The target was an SH3 domain-containing protein from Thermomonosporaceae.

Target sequence: MKTLYKAAIAVMAGVMGTGTVAVPAAFADAGPAGVPVAVPAVNAYAKGLVTSHHRLAIRARPTTHSRVLGHLHPGQIVDIKCWARGQSVHGDRTWYRLGISTPEWVAGRYIRIIKGRVHHC

Starting nanobody, numbered sequentially along the chain: QWQLVESGGGLVQAGGSLRLSCTASGFTVSDVDVGWYRQTAGNEREWVAFILEWGGTIYADSVKGRFTISRDNAKNTVYLQMNSLKPEDTAVYYCAAQEHDGPPPEPYWGQGTPVTVSS

Backbone model:
Amino acid sequence: MKTLYKAAIAVMAGVMGTGTVAVPAAFADAGPAGVPVAVPAVNAYAKGLVTSHHRLAIRARPTTHSRVLGHLHPGQIVDIKCWARGQSVHGDRTWYRLGISTPEWVAGRYIRIIKGRVHHC
Amino acid sequence: QWQLVESGGGLVQAGGSLRLSCTASGFTVSDVDVGWYRQTAGNEREWVAFILEWGGTIYADSVKGRFTISRDNAKNTVYLQMNSLKPEDTAVYYCAAQEHDGPPPEPYWGQGTPVTVSS
Repeated sequence: MKTLYKAAIAVMAGVMGTGTVAVPAAFADAGPAGVPVAVPAVNAYAKGLVTSHHRLAIRARPTTHSRVLGHLHPGQIVDIKCWARGQSVHGDRTWYRLGISTPEWVAGRYIRIIKGRVHHC
Repeated sequence: QWQLVESGGGLVQAGGSLRLSCTASGFTVSDVDVGWYRQTAGNEREWVAFILEWGGTIYADSVKGRFTISRDNAKNTVYLQMNSLKPEDTAVYYCAAQEHDGPPPEPYWGQGTPVTVSS
């Protein structure tokens, strides 16, 4: 229930990923006309696109050895709160925390940030 | 070195069509996700479409049904067919390719190709 609810809402809201310290132009969620602005602290999560071929497990911790809480589907757009290092999945140690109150994680190997910036947790 | 070269932009009347090309060198377009973004003056780049390494295509809602992304592996090229163009489609269009490593990875960008849709 919680996973399906979150997934459905996130898909319909699709907008914005973010970058790290070295921000690519595609990942910059800056204010108007190149003026530096504070990253919004509330309701401005980055947007992640699910790029896996099959459904993507949502995990309780940033590892494939933790409990599966639900799944995301290919092409789904979800809110991303922050990133952390975790278990390597196909050479990528990035894990994204989903933009909800409880900690839920997805392997970053299968997420493309399409709008906004994603800070380190 | 990875490089992306966009072409095919120009001036077109509303309702018209253009086909953009993105030719890659230094990598094979079918090994990574390749996409198109666009940018208007004073705004951030906006995602338009991706063709994923496994062949799936995904579109932003604003272009669904009008734009089609495709890939020609023999020419190492990704295309964006833009039909039923509207003045709001006026932008510089950028091709982007991204490796699957490092948090968050930075895309490789082309130089962009301008598209102007006149009413």

Nothing was measured at the bench, and all structures and effects on binding described here are a model's predictions.

## Candidate 1: H100S

The CDR3 edit H100S underperformed the starting design in silico by a wide margin. Binder His100 had rested against target Arg109 and hydrogen-bonded to it, whereas the serine variant could not be placed reliably on the target. Serine keeps a polar group but lacks the reach and flat surface of the imidazole ring, which probably helped to seat the loop.

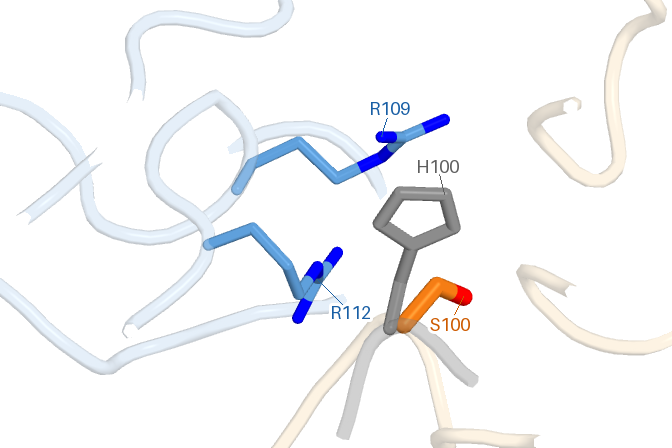
H100S beside target Arg109 and Arg112, with the old side chain in gray, the new one in orange and target residues in blue. Dashes in these pictures mark polar contacts in a single prediction; the text counts only contacts that most of the models share.

## Candidate 2: E53A

E53A, in CDR2, was expected neither to help nor to hurt, and the starting design remained the running best. Binder Glu53 had formed a salt bridge with target Arg109. Alanine made no lasting contact, and the binder shifted. The bridge therefore appeared dispensable, perhaps because the attraction within an ion pair can be largely offset by the cost of taking both charges out of water.

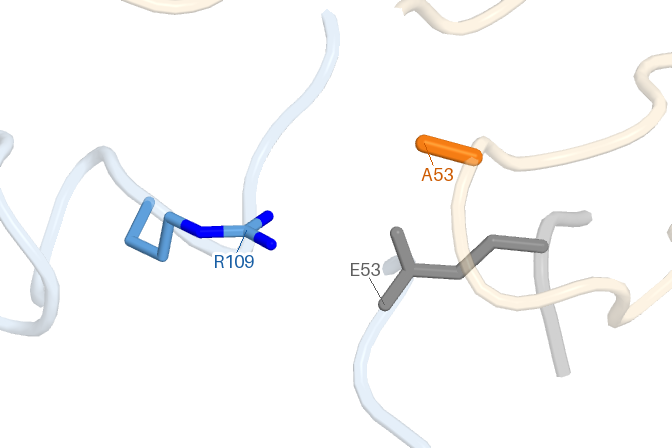
E53A, shown with target Arg109.

## Candidate 3: W54S

The CDR2 edit W54S performed about as well as the running best in silico and was not kept. Binder Trp54 had lain against target His53, while serine found no steady partner. As the binder moved, its Glu44 gained a salt bridge to target Lys115, its Phe50 met target Ile114 and its His100 met target Arg112, although its Glu53 lost the bridge to target Arg109. These gains may have compensated for the missing indole.

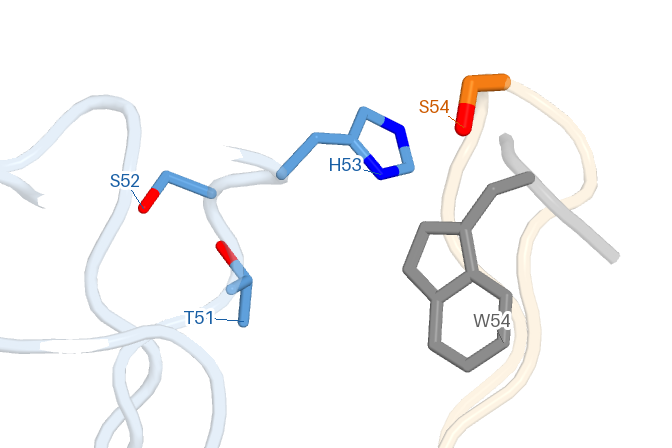
W54S, shown with target Thr51, Ser52 and His53.

## Candidate 4: P103N

P103N left computed performance essentially unchanged and was set aside. In CDR3, binder Pro103 had sat against target Trp83 and Thr94. Asparagine, in a shifted pose, only grazed those residues and target Arg85. A proline ring generally pairs well with an aromatic face, but loosening this contact carried no evident cost in the starting design.

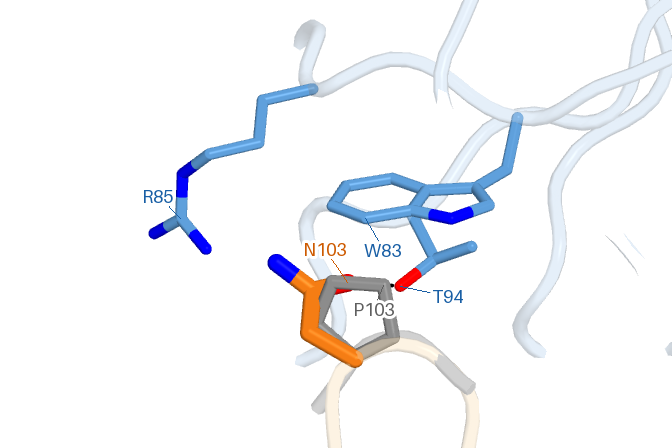
P103N near target Trp83, Arg85 and Thr94.

## Candidate 5: L52D

L52D was expected to hurt binding severely. Leu52, in the binder's CDR2, had been in contact with target Thr51, and with aspartate there the model settled on no dependable arrangement of the complex. A likely reason is that the edit removed a nonpolar contact and put a carboxylate where it would be partly shielded from water without a compensating charge.

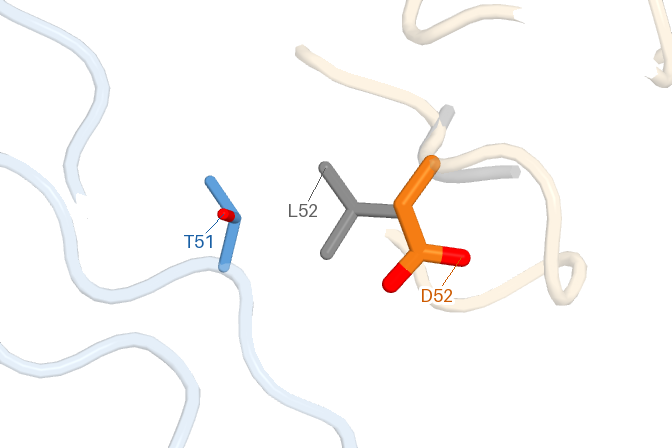
L52D near target Thr51, with the variant laid onto the earlier design's pose.

## Candidate 6: W54F

With W54F, the binder underperformed the running best in silico. Binder Trp54 had touched target His53, but the position of the phenylalanine variant on the target was uncertain. Because the much smaller serine had been tolerated at this CDR2 site, a simple need for bulk or aromaticity did not fit, and the contacts left the result unexplained.

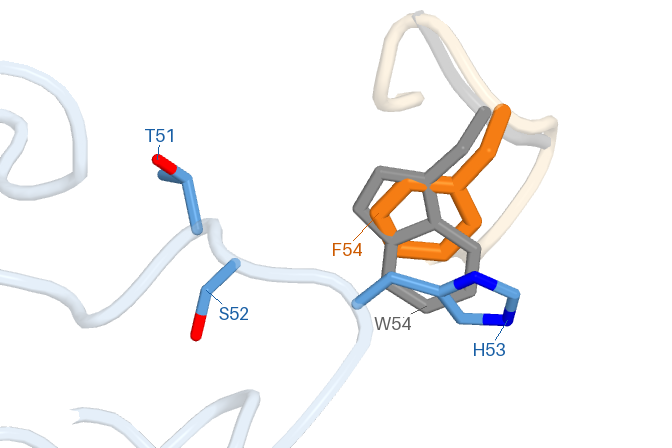
W54F overlaid on the earlier design's pose, with target Thr51, Ser52 and His53.

## Candidate 7: P103A

P103A made no appreciable difference in silico and was not carried forward. The contact of binder Pro103 with target Trp83 and Thr94 gave way to glancing approaches to these residues and to target Arg85 and Asp92. In the adjusted pose, binder framework Tyr37 reached target Ile114. As with asparagine, the starting design seemed able to absorb a looser fit at this point in CDR3.

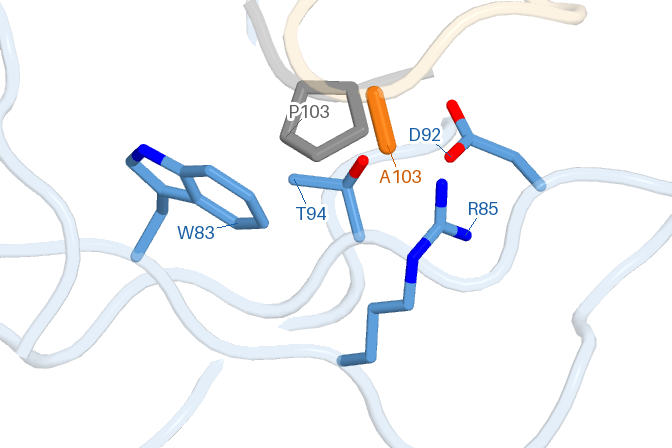
P103A among target Trp83, Arg85, Asp92 and Thr94.

## Candidate 8: P107N

Further along CDR3, P107N came out roughly level with the running best in silico, so proline stayed. Neither residue at binder position 107 engaged the target consistently, which may explain the tolerance. The pose nevertheless changed, and binder His100 lost its hydrogen bond to target Arg109. This suggested that the value of that histidine did not rest on this bond alone.

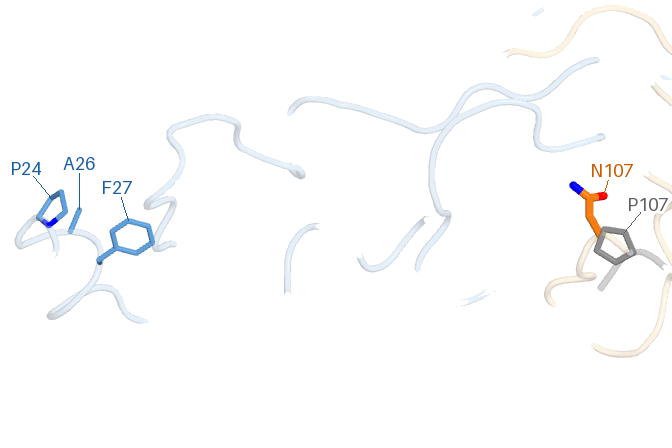
P107N, shown with target Pro24, Ala26 and Phe27.

## Candidate 9: E99D

E99D outperformed the starting design in silico and became the running best. Binder Glu99, in CDR3, had only skimmed target Arg112. After a shift in pose, Asp99 lay against target Lys2 and formed a salt bridge with it, while binder His100 gained contact with target Asp92. The edit preserved the charge and removed a methylene group, so the benefit plausibly came from better placement of the carboxylate and the surrounding loop.

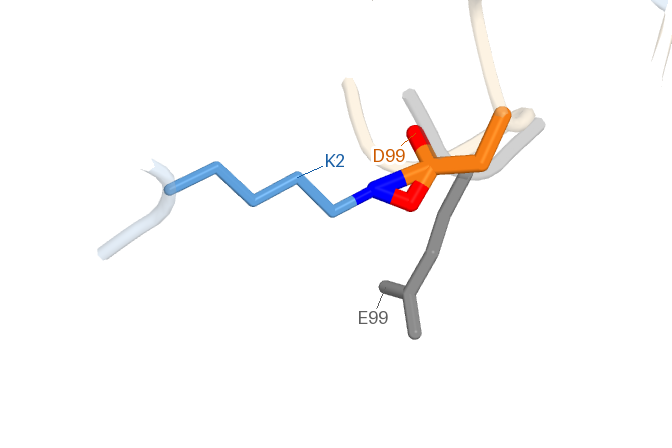
E99D beside target Lys2.

## Candidate 10: Q98T

Added to the E99D design, Q98T had a neutral predicted effect and was not retained. Gln98 of the binder's CDR3 had both leaned on target Arg112 and hydrogen-bonded to it. Threonine preserved the contact without the bond, and binder His100 drew away from target Asp92. A smaller, uncharged polar residue was apparently sufficient next to this arginine.

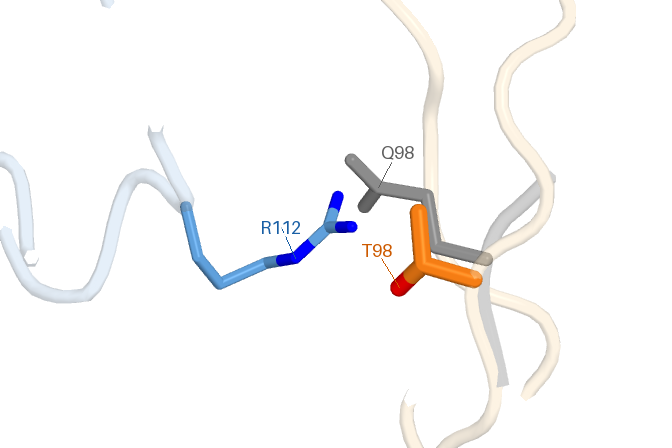
Q98T beside target Arg112.

## Candidate 11: D101Q

The CDR3 edit D101Q was expected to help, and it joined E99D in the running best. Binder Asp101 had contacted target Lys2 and formed a salt bridge with it, whereas Gln101 had no persistent partner. The pose shifted, and binder Gln98 also lost a hydrogen bond to target Arg112. These losses did not account for the improvement. Relief of repulsion between binder Asp99 and Asp101 was one possibility, but it was not tested separately.

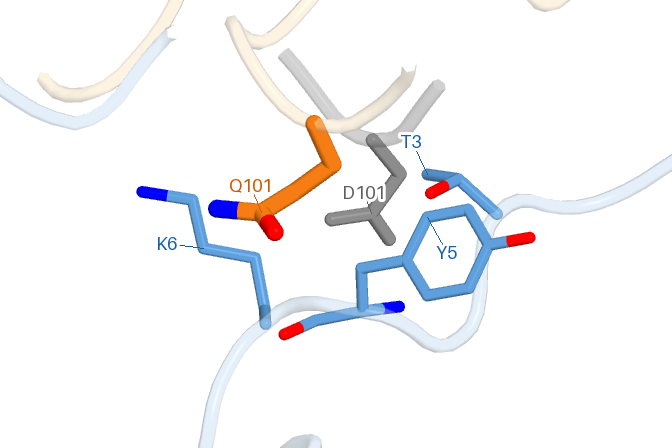
D101Q with target Thr3, Tyr5 and Lys6, the old binder being laid onto the new pose.

## Candidate 12: D33A

In CDR1, D33A caused the binder to underperform the running best heavily in silico. Binder Asp33 had been held against target Arg112 in a salt bridge, while alanine merely brushed target Thr51. In the altered pose, binder Trp47 parted from target Leu49. Binder Gln98 regained a hydrogen bond to target Arg112, but a neutral partner was seemingly no substitute for a carboxylate facing the guanidinium group.

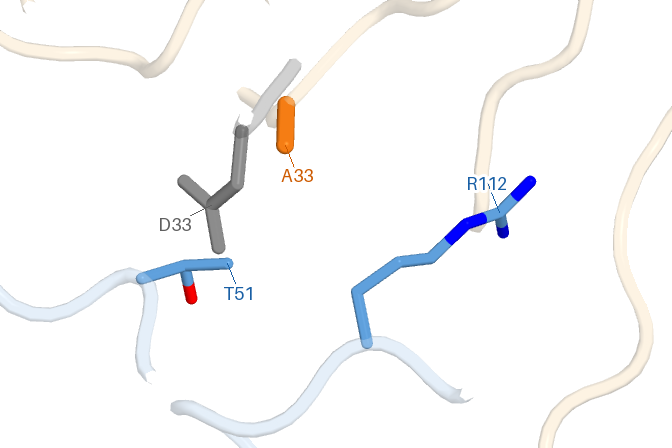
D33A, shown with target Thr51 and Arg112.

## Candidate 13: G102M

G102M was expected to hurt greatly and was discarded. Neither glycine nor methionine at this CDR3 position made stable contact with the target, and the shifted pose even added a hydrogen bond from binder His100 to target Asp92. The contacts thus offered no explanation. Glycine permits backbone angles that other residues disfavor, and the loop may have needed that freedom.

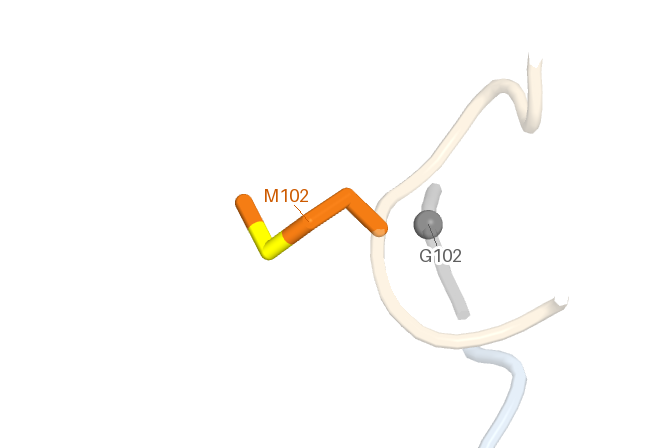
G102M, with the old binder laid onto the new pose and no target residue near enough to be drawn.

## Candidate 14: H100S

H100S, now made alongside E99D and D101Q, strongly underperformed the running best in silico. In this background, binder His100 had contacted target Asp92 and Arg109 and hydrogen-bonded to target Arg109 and Arg112. Serine came only marginally within reach of target Asp92 and Arg112. The binder moved, and a new salt bridge from its Glu44 to target Lys115 did not make up the deficit. The large losses in both backgrounds suggested that serine was too short to span this polar patch.

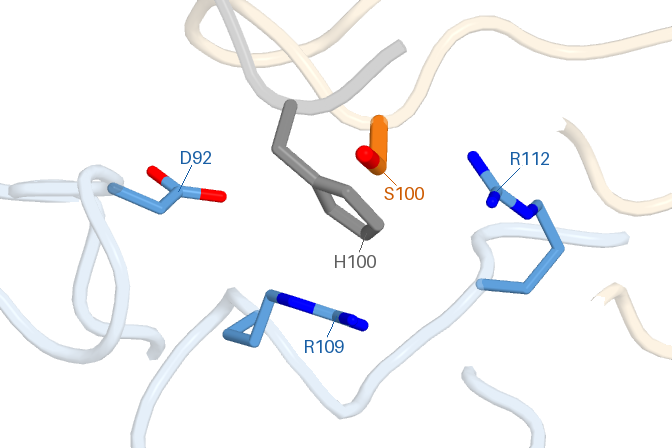
H100S among target Asp92, Arg109 and Arg112.

## Candidate 15: Q98K

A large loss of binding was expected from Q98K. Binder Gln98 had rested on target Arg112 and hydrogen-bonded to it through its own backbone. Lysine stayed against the arginine but bonded to the backbone of target Ile111 instead. With the change in pose, binder Tyr37 bonded to the backbone of target Ile113 and binder Pro103 reached target Arg93. Since neutral threonine had been tolerated, the likeliest liability was a positive charge next to target Arg112, which the added contacts did not offset.

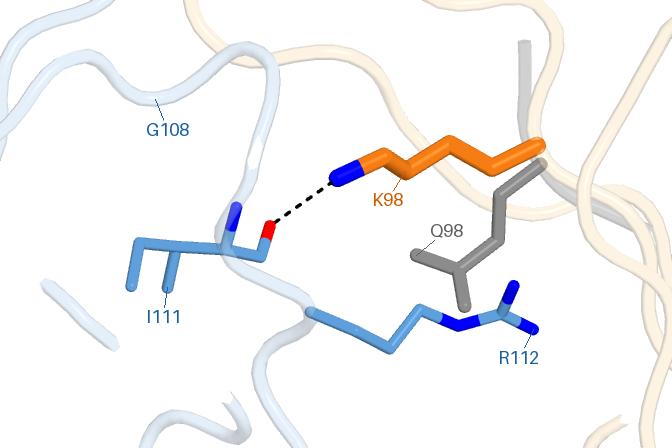
Q98K near target Gly108, Ile111 and Arg112.

## Candidate 16: P103N

On the design carrying E99D and D101Q, P103N underperformed in silico. Binder Pro103 had by then settled against target Arg85 as well as Trp83 and Thr94. Asparagine kept the tryptophan contact and hydrogen-bonded to the threonine but lost the arginine, while the shift brought binder Pro104 onto target Tyr96. The same edit had been neutral in the starting design, so proline may have become more valuable once it fitted a broader surface.

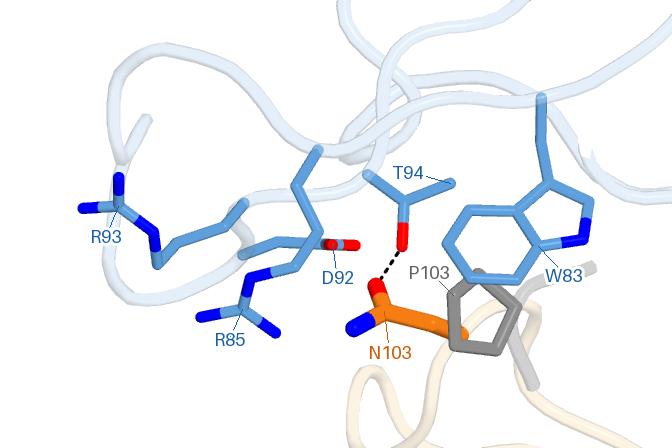
P103N with target Trp83, Arg85, Asp92, Arg93 and Thr94.

## Candidate 17: P103A

P103A was also expected to hurt in this background, leaving the running best unchanged. Alanine still met target Trp83 and Thr94 but lacked proline's contact with target Arg85. The pose adjusted, adding hydrogen bonds from binder Gln98 to target Arg112 and from binder His100 to target Asp92. Both replacements for proline gave up the Arg85 contact and the ring's restraint on the backbone, and either loss could have been responsible.

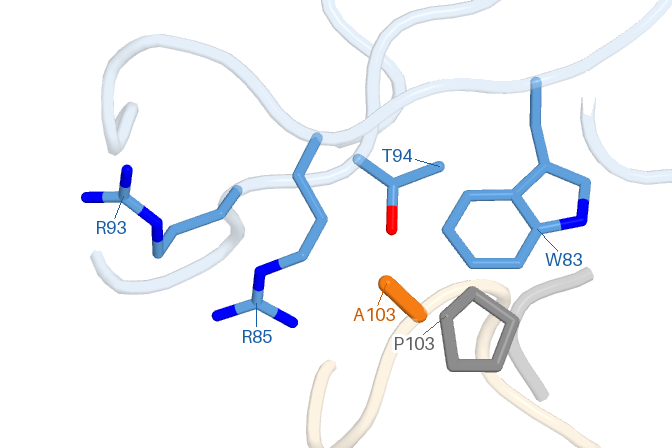
P103A with target Trp83, Arg85, Arg93 and Thr94.

## Candidate 18: I58R

The CDR2 edit I58R outperformed the running best in silico and was carried forward with E99D and D101Q. Binder Ile58 had touched target Leu49 and Thr51. In the new pose, arginine retained the leucine contact, extended to target Pro74 and Gly75, and hydrogen-bonded to the backbone of target Val50 and Ser52. Arginine probably suited the site because its aliphatic stem could cover nonpolar surface while its guanidinium tip reached backbone carbonyls.

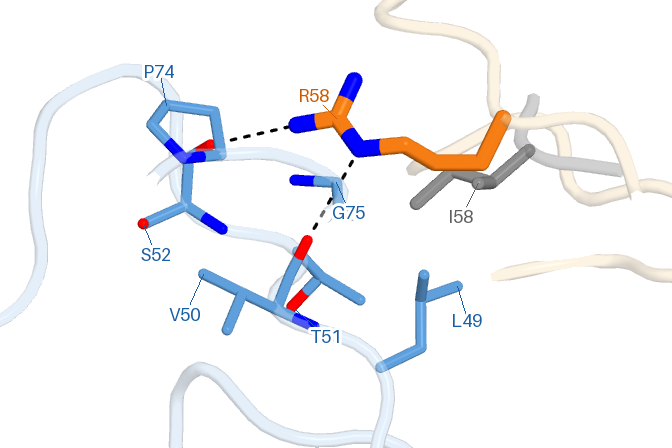
I58R with target Leu49, Val50, Thr51, Ser52, Pro74 and Gly75.

## Candidate 19: E106Y

E106Y, in CDR3, fell far short of the running best in silico and was dropped. Binder Glu106 had lain along target Lys2 and hydrogen-bonded to it through its own backbone, whereas tyrosine held no stable contact. As the binder shifted, its Asp33 lost close packing with target Arg112 and its Arg58 lost the bonds to target Val50 and Ser52. Replacing an acid near the lysine with a bulky ring may therefore have unsettled the wider interface.

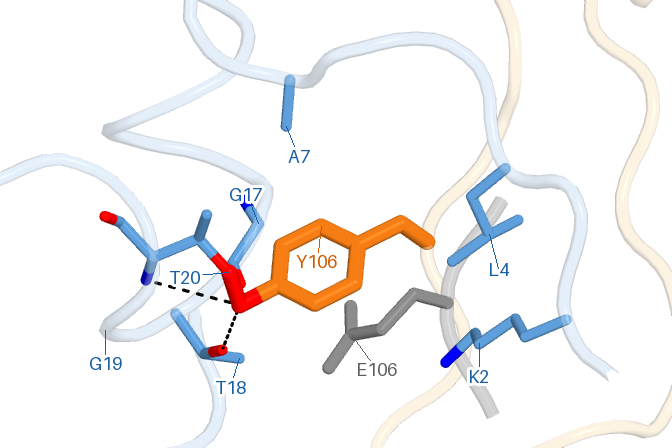
E106Y with target Lys2, Leu4, Ala7 and the stretch from Gly17 to Thr20.

## The final design

The best design overall was candidate 18, which combined I58R, E99D and D101Q. It far outperformed the starting design in silico, and its interface was predicted with confidence.

Final sequence: QWQLVESGGGLVQAGGSLRLSCTASGFTVSDVDVGWYRQTAGNEREWVAFILEWGGTRYADSVKGRFTISRDNAKNTVYLQMNSLKPEDTAVYYCAAQDHQGPPPEPYWGQGTPVTVSS

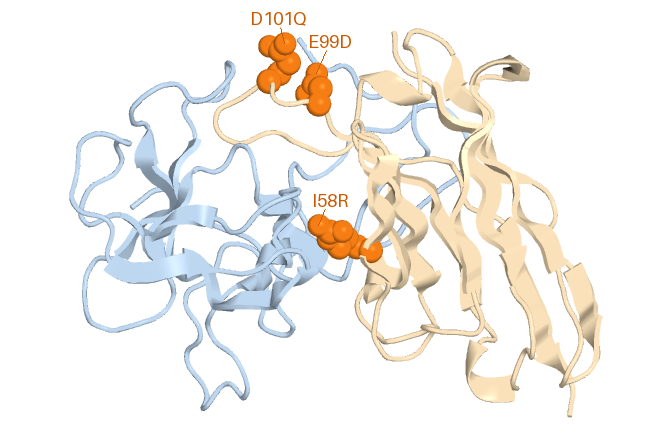
The whole final complex, with the target in pale blue, the binder in pale orange and the side chains that differ from the start as orange spheres.

## What the predictions favored

The predictions favored acidic or neutral partners around target Arg112. Binder Asp33 supplied the salt bridge, Phe50 and Gln98 lay against the arginine, and the backbones of Gln98 and Asp99 hydrogen-bonded to it. Binder His100 spanned target Asp92 and Arg109. Aspartate was preferred to glutamate at binder position 99, although its bridge to target Lys2 did not persist in the final model, and glutamine was preferred to aspartate at position 101.

Around target Leu49, Thr51 and Ile114, the favored design presented nonpolar side chains in binder Trp47, Phe50 and Leu52, though only the last was varied. Binder Arg58 added a long side chain able to bond to the target backbone. Elsewhere, binder Pro103 and Pro104 covered target Trp83, and binder Glu106 and Tyr108 held target Lys2.

The binder edits expected to hurt most were removal of the acid at position 33, a negative charge at 52, a positive charge at 98, serine at 100, methionine in place of Gly102 and tyrosine at 106. Phenylalanine at 54 was also disfavored, as was loss of Pro103 once E99D and D101Q were present. Alanine at 53, serine at 54, threonine at 98 and asparagine at 107 were tolerated where tried, but offered no predicted gain.